Engineer: An arginine on a target helix, met by the nanobody's CDR2 through both side chains and backbone, marks this site on 4,4'-diaponeurosporenoate glycosyltransferase from Microbacteriaceae.

The target sequence is: MSDSAQIELVGVVMPVRNEAALLPRALDALAESMAQARESTGVELRLLVVDDASSDGSADIAAARAGVELLRSSARSVGAARALGAAALLDGRAPERVWIASTDGDSAVPANWVLTHLRFAAAGAEALRGSIRPDPADLTLEQLDLWGRLNPPSESHPHIHGCNLGVRGDRYLQAGGFGGEEADEDVRLVIRLTAIGARVLSTDSAPVLTSARTHGRTPDGFARYVRTALEGA

The starting nanobody is: QVQLVESGGGLVQAGGSLRLSCAASGFTYPVLAMYWYRQAPGKEREWVAAIAITRGITEYADSVKGRFTISRDNAKNTVYLQMNSLKPEDTAVYYCYVTSRRGYWGQGTQVTVSA

Structure prediction before any mutation:
């Protein structure tokens, strides 16, 4: 039997900086997804929240949740926060048996999220690029309609989002991992994964709901997309 | 249908420059990224540089950082590799690789750097 597809640990890494308003929803969604995976598999599951210098109640919210491992960072860099969480997951583990699943504190994963990542890993994926959906509460009906026309559902969608990205630990290390960039750490990792010949797949089977607020926490993220693409006219 | 047209290879003296082009056409799915790889005789193919098409994000292999620059012209769906301060060890066939629904390889263009 090939051992390249046998994942023993799925670790969810969630960087958080000042997301007290949305973090409870993000954690509720993860609890649901992890419970479904726990019911269906024997795979070990971990959830690492990396609080990156929050000044609101974000760290307290995470620390109060059962099953959350809270890490602290002062880097003020989403890439560095993801890297800290990934390093903690891989410590003492055979990296080829660890799946690192990345999401964000302003995002709600679907119930099938962890199982979808595991299904693709079992089918030979070494990395998985998932899709997103904007929170409809953050958009007008016209904006939501425009978004849908610009982003039709597709298993072969072109997007790379840190809030919906999975990677096998050995390939993560081989590609050099998340860098300490303030933005684009997700795109840079996927570029490097492709460059080393990792099998990078995409799916629309487990879209992540994410905030579309016009003043997001990162300078170059979905919030910027909303500001420039959907509000322009 | 899908076409990758590579050009710009040739013979150059050490210290010189060349500019490679890779024009992509015929894709029915969005192009995600374009990559340059190279393969010297008797060696494994190795990655050189990459650019994410939509956002213009670039990455480089350590061996070429500071000497090579990848860029794009989205109007022409063309990616360039500006190679400066060329060394004999840069001698290789250079391949364009484009990711979309799946990966596509170009035919390669020879770069030869004489001492």
């Amino acid at each position: 039997m090939s051992d390249s597809a046998q994942i023993e640990l799925v670790g969810v890494v969630m960087p958080v900086r000042n997301e007290a308003a949305l973090l409870p929803r993000a954690l509720d969604a993860l609890a649901e997804s992890m419970a479904q995976a726990r019911e269906s598999t024997g795979v070990e599951l971990r959830l690492l929240v990396v609080d990156d210098a929050s000044s609101d109640g974000s760290a307290d919210i995470a620390a109060a949740r059962a099953g959350v491992e809270l890490l602290r960072s002062s880097a003020r860099s989403v890439g560095a926060a993801r890297a800290l969480g990934a390093a903690a997951l891989l410590d003492g583990r055979a990296p080829e048996r660890v799946w690192i699943a990345s999401t964000d504190g302003d995002s709600a994963v679907p119930a099938n999220w962890v199982l979808t990542h595991l299904r693709f890993a079992a089918a030979g994926a070494e990395a998985l690029r998932g899709s997103i959906r904007p929170d409809p509460a953050d958009l007008t009906l016209e904006q939501l309609d425009l978004w849908g026309r610009l982003n039709p559902p597709s298993e072969s969608h072109p997007h790379i989002h840190g809030c919906n990205l999975g990677v096998r630990g050995d390939r993560y290390l081989q590609a050099g991992g998340f860098g300490g960039e303030e933005a684009d750490e997700d795109v840079r990792l996927v570029i490097r994964l492709t460059a080393i010949g990792a099998r990078v797949l995409s799916t629309d089977s487990a879209p992540v709901l994410t905030s579309a607020r016009t003043h997001g926490r990162t300078p170059d993220g979905f919030a910027r997309y909303v500001r420039t693409a959907l509000e322009g006219a | 249908q899908v076409q990758l047209v590579e050009s710009g290879g040739g013979l150059v003296q050490a210290g010189g420059s060349l500019r490679l082009s890779c024009a992509a056409s015929g894709f029915t799915y969005p192009v995600l990224a374009m990559y340059w790889y190279r393969q010297a005789p008797g060696k494994e193919r190795e990655w050189v540089a990459a650019i994410a098409i939509t956002r213009g994000i670039t990455e480089y292999a350590d061996s070429v950082k500071g000497r090579f620059t990848i860029s794009r012209d989205n109007a022409k769906n063309t990616v360039y590799l500006q190679m400066n301060s060329l060394k004999p060890e840069d001698t290789a066939v250079y391949y364009c690789y484009v990711t979309s629904r799946r990966g596509y390889w170009g035919q390669g263009t020879q770069v030869t750097v004489s001492a």

How do they meet?

Analyst: Every structure and binding effect here is predicted by computation, and none is measured. Numbering is sequential along each chain, with no antibody scheme. That arginine is target R188, contacted by binder I57, T58 and E59. Nearby, binder R55 pairs with target D184 and D186. Binder Y35, Y37 and W47 gather around target T194 and A195, while binder P30 and L32 cover target P158.

Engineer: What does I57W do in CDR2?

Analyst: Predicted affinity falls sharply. Binder I57 nestles against target D184, V187 and R188, whereas the tryptophan candidate has no reliable placement. The large ring probably cannot fit there.

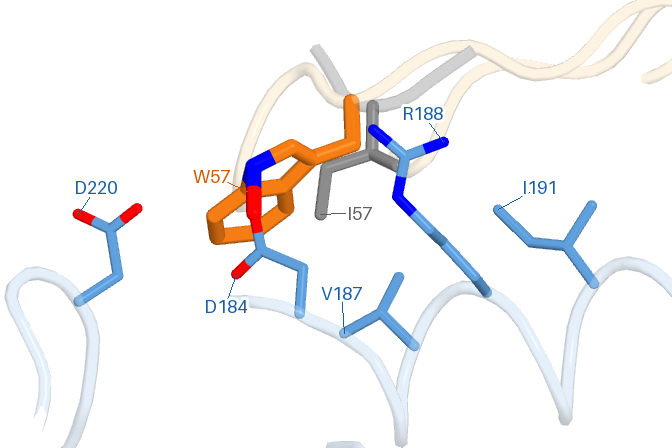
I57W near target D184, V187 and R188, with the old side chain gray, the new one orange and target residues blue. Dashes in these pictures mark polar contacts in a single prediction; the description keeps to bonds found in a majority of the models.

Engineer: And Y97G in CDR3?

Analyst: It is predicted to diminish binding. Binder Y97 only grazes target T194, and glycine makes no lasting contact. Binder Y35 also loses its hydrogen bond to that threonine, so the ring at 97 may support neighbouring side chains.

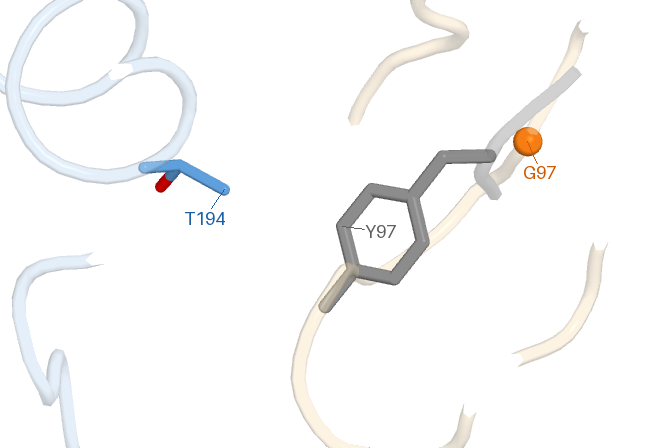
Y97G beside target T194.

Engineer: What about Y35R in CDR1?

Analyst: That candidate is far less likely to bind, by the model. The tyrosine lies against target I191, T194 and A195 and hydrogen-bonds to T194. With arginine, no dependable complex emerges, perhaps because this largely nonpolar patch accommodates charge poorly.

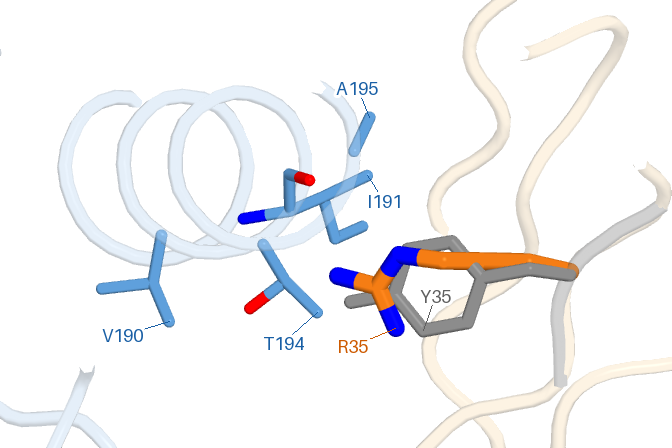
Y35R laid onto the earlier design's pose, with target I191, T194 and A195.

Engineer: How does Y29R fare in the same loop?

Analyst: Predicted affinity is about unchanged. The tyrosine brushes target S154 and S156, and arginine hydrogen-bonds to S156. That bond may merely replace one with water.

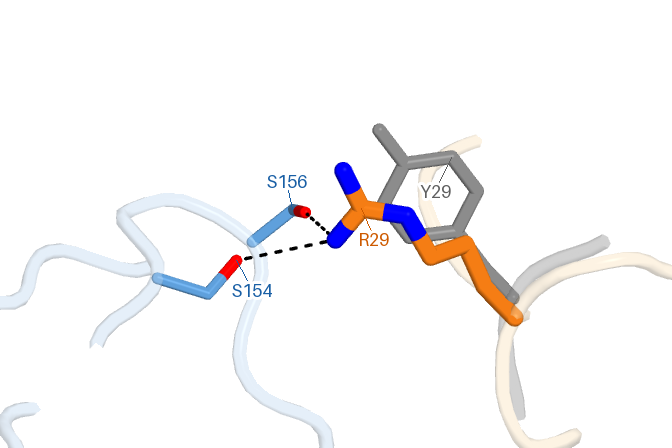
Y29R with target S154 and S156.

Engineer: What happens with E59W in CDR2?

Analyst: It is predicted to diminish binding greatly. Despite lying near the like-charged target E181, the glutamate forms salt bridges with target R188 and R192 and rests against I191. Tryptophan leaves the docking uncertain, plausibly through lost charge pairing, added bulk or both.

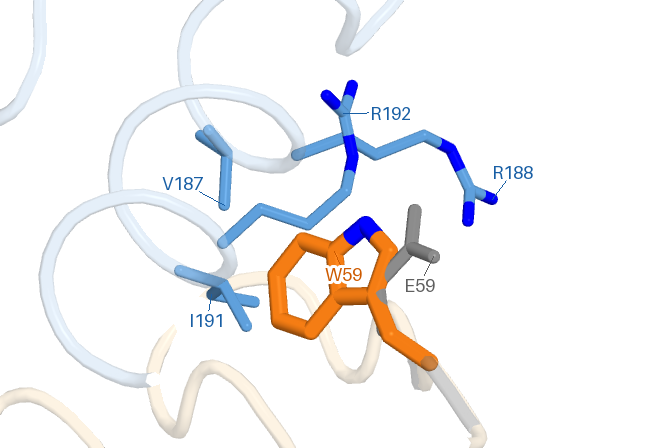
E59W laid onto the earlier design's pose, with target R188, I191 and R192.

Engineer: And R55S, also in CDR2?

Analyst: Predicted affinity falls steeply. Arginine forms salt bridges with target D184 and D186, and the serine candidate finds no convincing arrangement. Serine is uncharged and probably too short to offer a substitute contact.

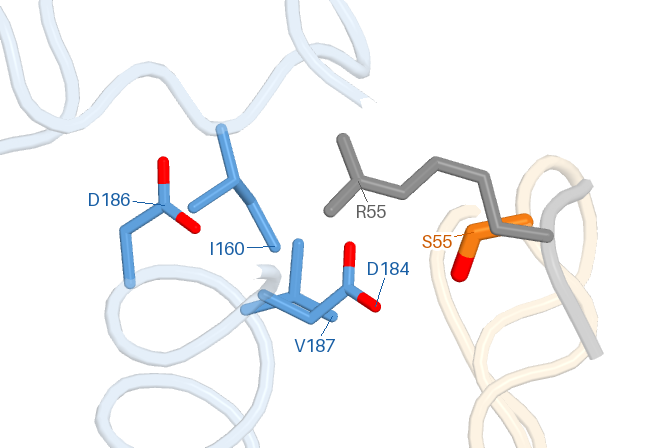
R55S near target D184 and D186.

Engineer: What does R55I give?

Analyst: This candidate is also much less likely to bind, by the model, and cannot be placed reliably. A branched hydrocarbon cannot replace the salt bridges and may be a poor neighbour for the target's aspartates. The starting design remains the incumbent.

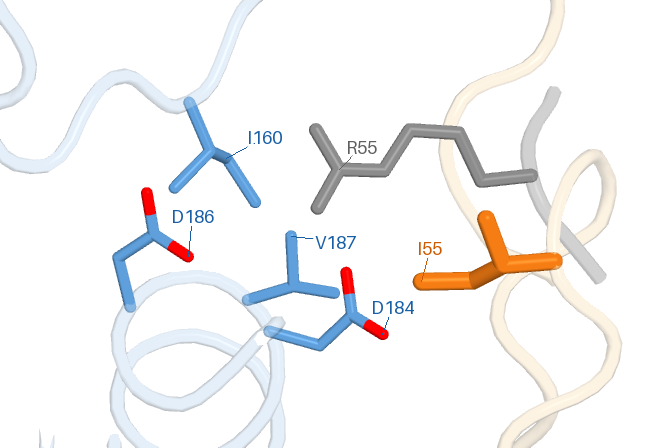
R55I among target I160, D184, D186 and V187.

Engineer: How about T99K in CDR3?

Analyst: Predicted affinity rises, and this becomes the incumbent. Threonine hardly reaches target T194, while lysine lies against it. The longer side chain seems to close a gap.

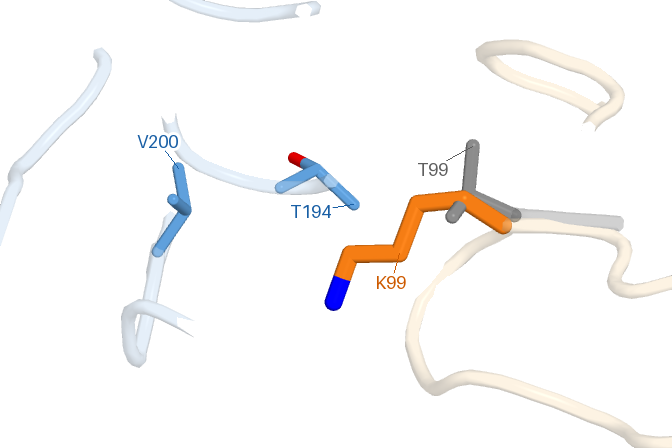
T99K with target T194 and V200.

Engineer: With K99 in place, what does I57W do?

Analyst: Again it is predicted to diminish binding severely. Isoleucine's fit against target D184, V187 and R188 gives way to an uncertain complex, suggesting that the CDR3 mutation does nothing to relieve crowding here.

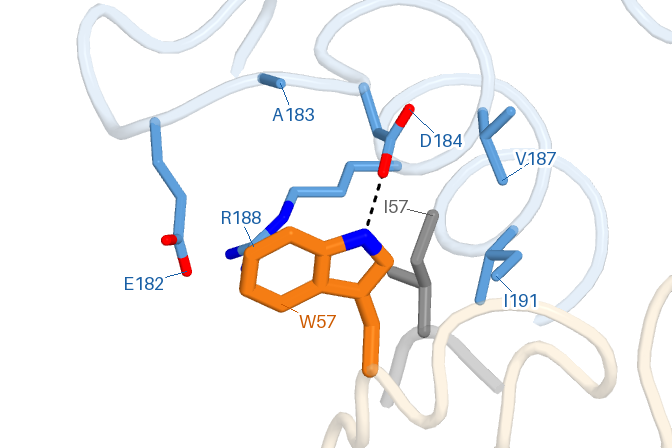
I57W near target D184, V187, R188 and I191.

Engineer: And L32Y in CDR1?

Analyst: It is predicted to boost binding, making L32Y+T99K the incumbent. Leucine contacts target R129, P158 and I160. Tyrosine keeps R129 and P158, gives up I160 and hydrogen-bonds to target T194, apparently linking the loop patch to the helix. Binder A50 also settles against target I191.

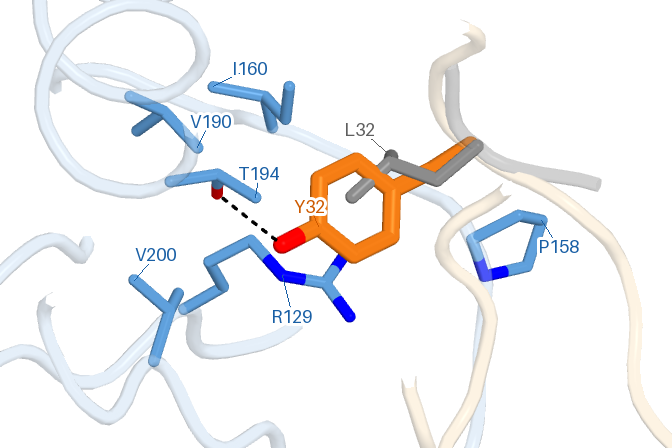
L32Y with target R129, P158, I160 and T194.

Engineer: What comes of Y32F?

Analyst: Predicted affinity falls. Phenylalanine retains the contacts with target R129 and P158 but lacks the hydroxyl that bonds to T194. That points to the hydroxyl as useful, and a new contact between binder R101 and target S156 does not make up for it.

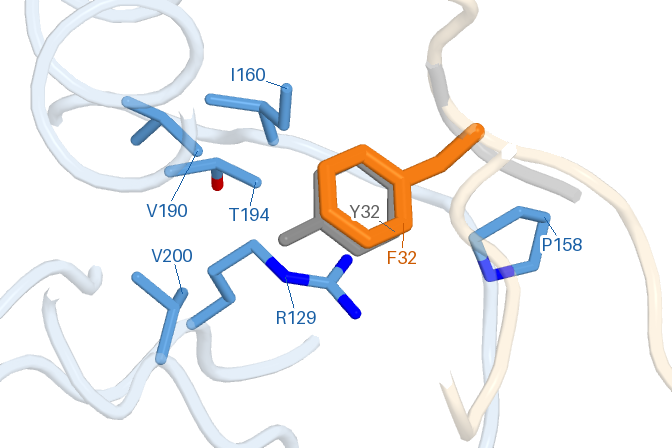
Y32F beside target R129, P158 and T194.

Engineer: What about Y29T?

Analyst: This candidate is about as likely to bind as the incumbent, by the model, and is not kept. Either side chain touches target S156, which binder R101 now also meets. Position 29 appears tolerant.

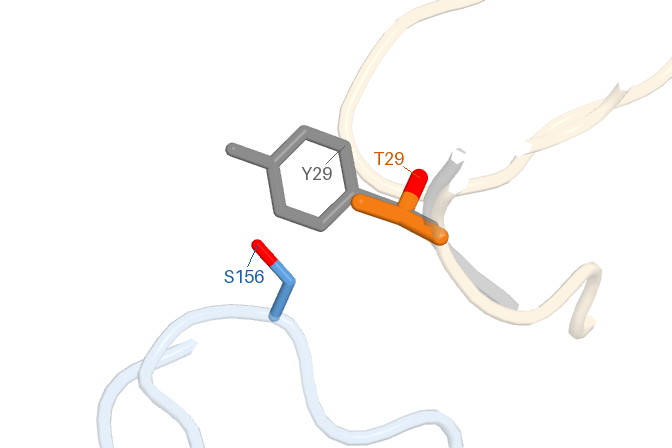
Y29T next to target S156.

Engineer: How does T54Y fare in CDR2?

Analyst: It is less likely to bind, by the model. Threonine sits against target V187, but tyrosine finds no stable partner. Binder R55 gains a salt bridge to target D186, yet binder Y35 loses its hydrogen bond to the backbone of target I191. Binder A50 and E59 also lose packing against target I191 and R192, respectively. The bulkier residue may shift the nanobody along the helix.

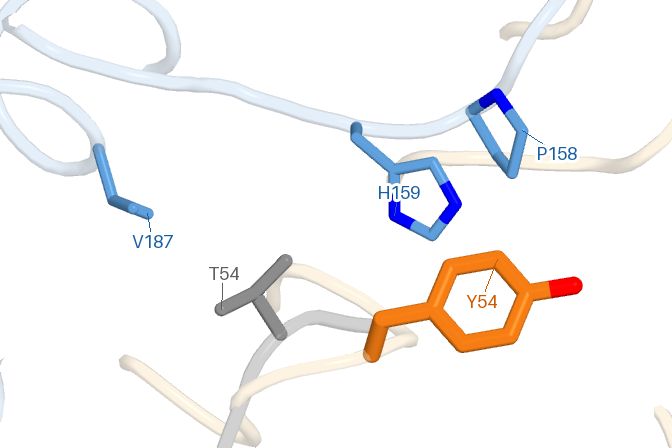
T54Y near target P158, H159 and V187.

Engineer: And Y35I?

Analyst: Predicted affinity rises, so the incumbent becomes L32Y+Y35I+T99K. Isoleucine gives up tyrosine's packing and backbone hydrogen bond with target I191 but stays against T194 and A195. Binder Y32 now presses against target T194 as well. A compact nonpolar residue may let its neighbours seat more closely.

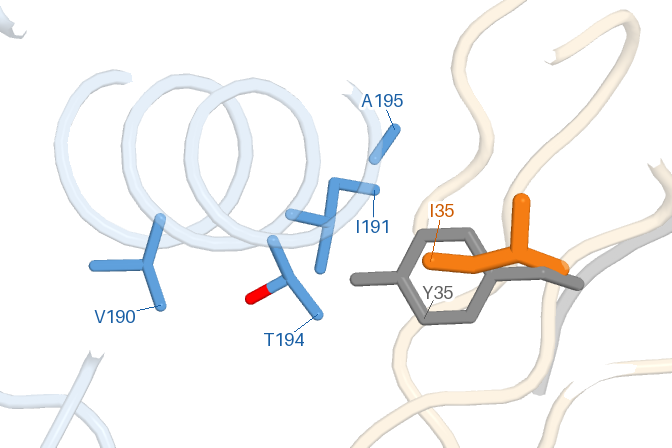
Y35I with target I191, T194 and A195.

Engineer: What does Y32S do on that background?

Analyst: It is predicted to diminish binding markedly. Tyrosine spans target R129, P158 and T194 and hydrogen-bonds to the threonine, while serine only skims P158. Binder A50 also parts from target I191. A hydroxyl apparently needs the ring's reach and surface to help here.

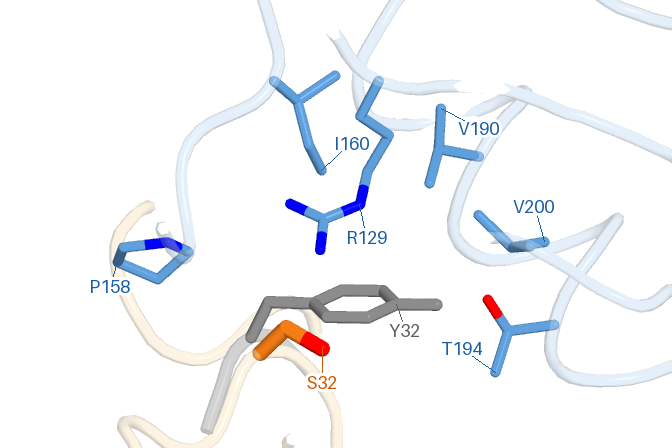
Y32S among target R129, P158 and T194.

Engineer: And R55H?

Analyst: Predicted affinity holds roughly level, and the incumbent stays. Histidine trades arginine's salt bridge with target D184 for contact with target I160 and V187. The bridge therefore seems replaceable, although the serine and isoleucine candidates come from the starting design, which limits the comparison.

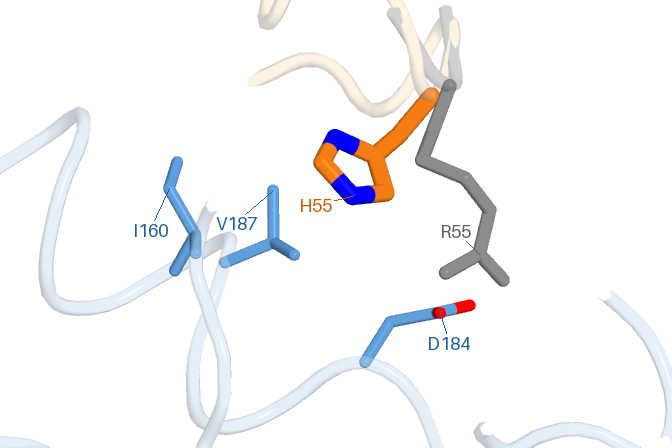
R55H near target I160, D184 and V187.

Engineer: Which design is best overall?

Analyst: L32Y+Y35I+T99K, which is far more likely to bind than the start, by the model, and has a confidently predicted interface.

Its sequence is: QVQLVESGGGLVQAGGSLRLSCAASGFTYPVYAMIWYRQAPGKEREWVAAIAITRGITEYADSVKGRFTISRDNAKNTVYLQMNSLKPEDTAVYYCYVKSRRGYWGQGTQVTVSA

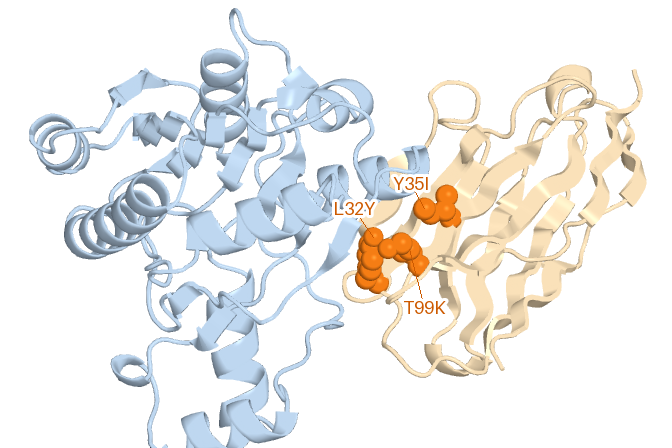
The whole final complex, with the target pale blue, the binder pale orange and side chains that differ from the start as orange spheres.

Engineer: So what does this target want from a binder?

Analyst: The predictions favor close packing around target T194 and A195. That means tyrosine at binder position 32, for both ring and hydroxyl, and a compact hydrophobe such as isoleucine at 35. At 99 they favor lysine, which in the final design also hydrogen-bonds to the backbone of target V200. Framework Y37 and W47 on the binder meet target A195, though no mutation tests them.

In CDR2, they favor isoleucine at 57, glutamate at 59 facing target R188 and R192, and arginine or histidine at 55. Binder position 29 in CDR1 appears to allow more freedom. They argue against bulky aromatics at 54, 57 and 59, arginine at 35, serine or isoleucine at 55, phenylalanine or especially serine at 32, and glycine at 97.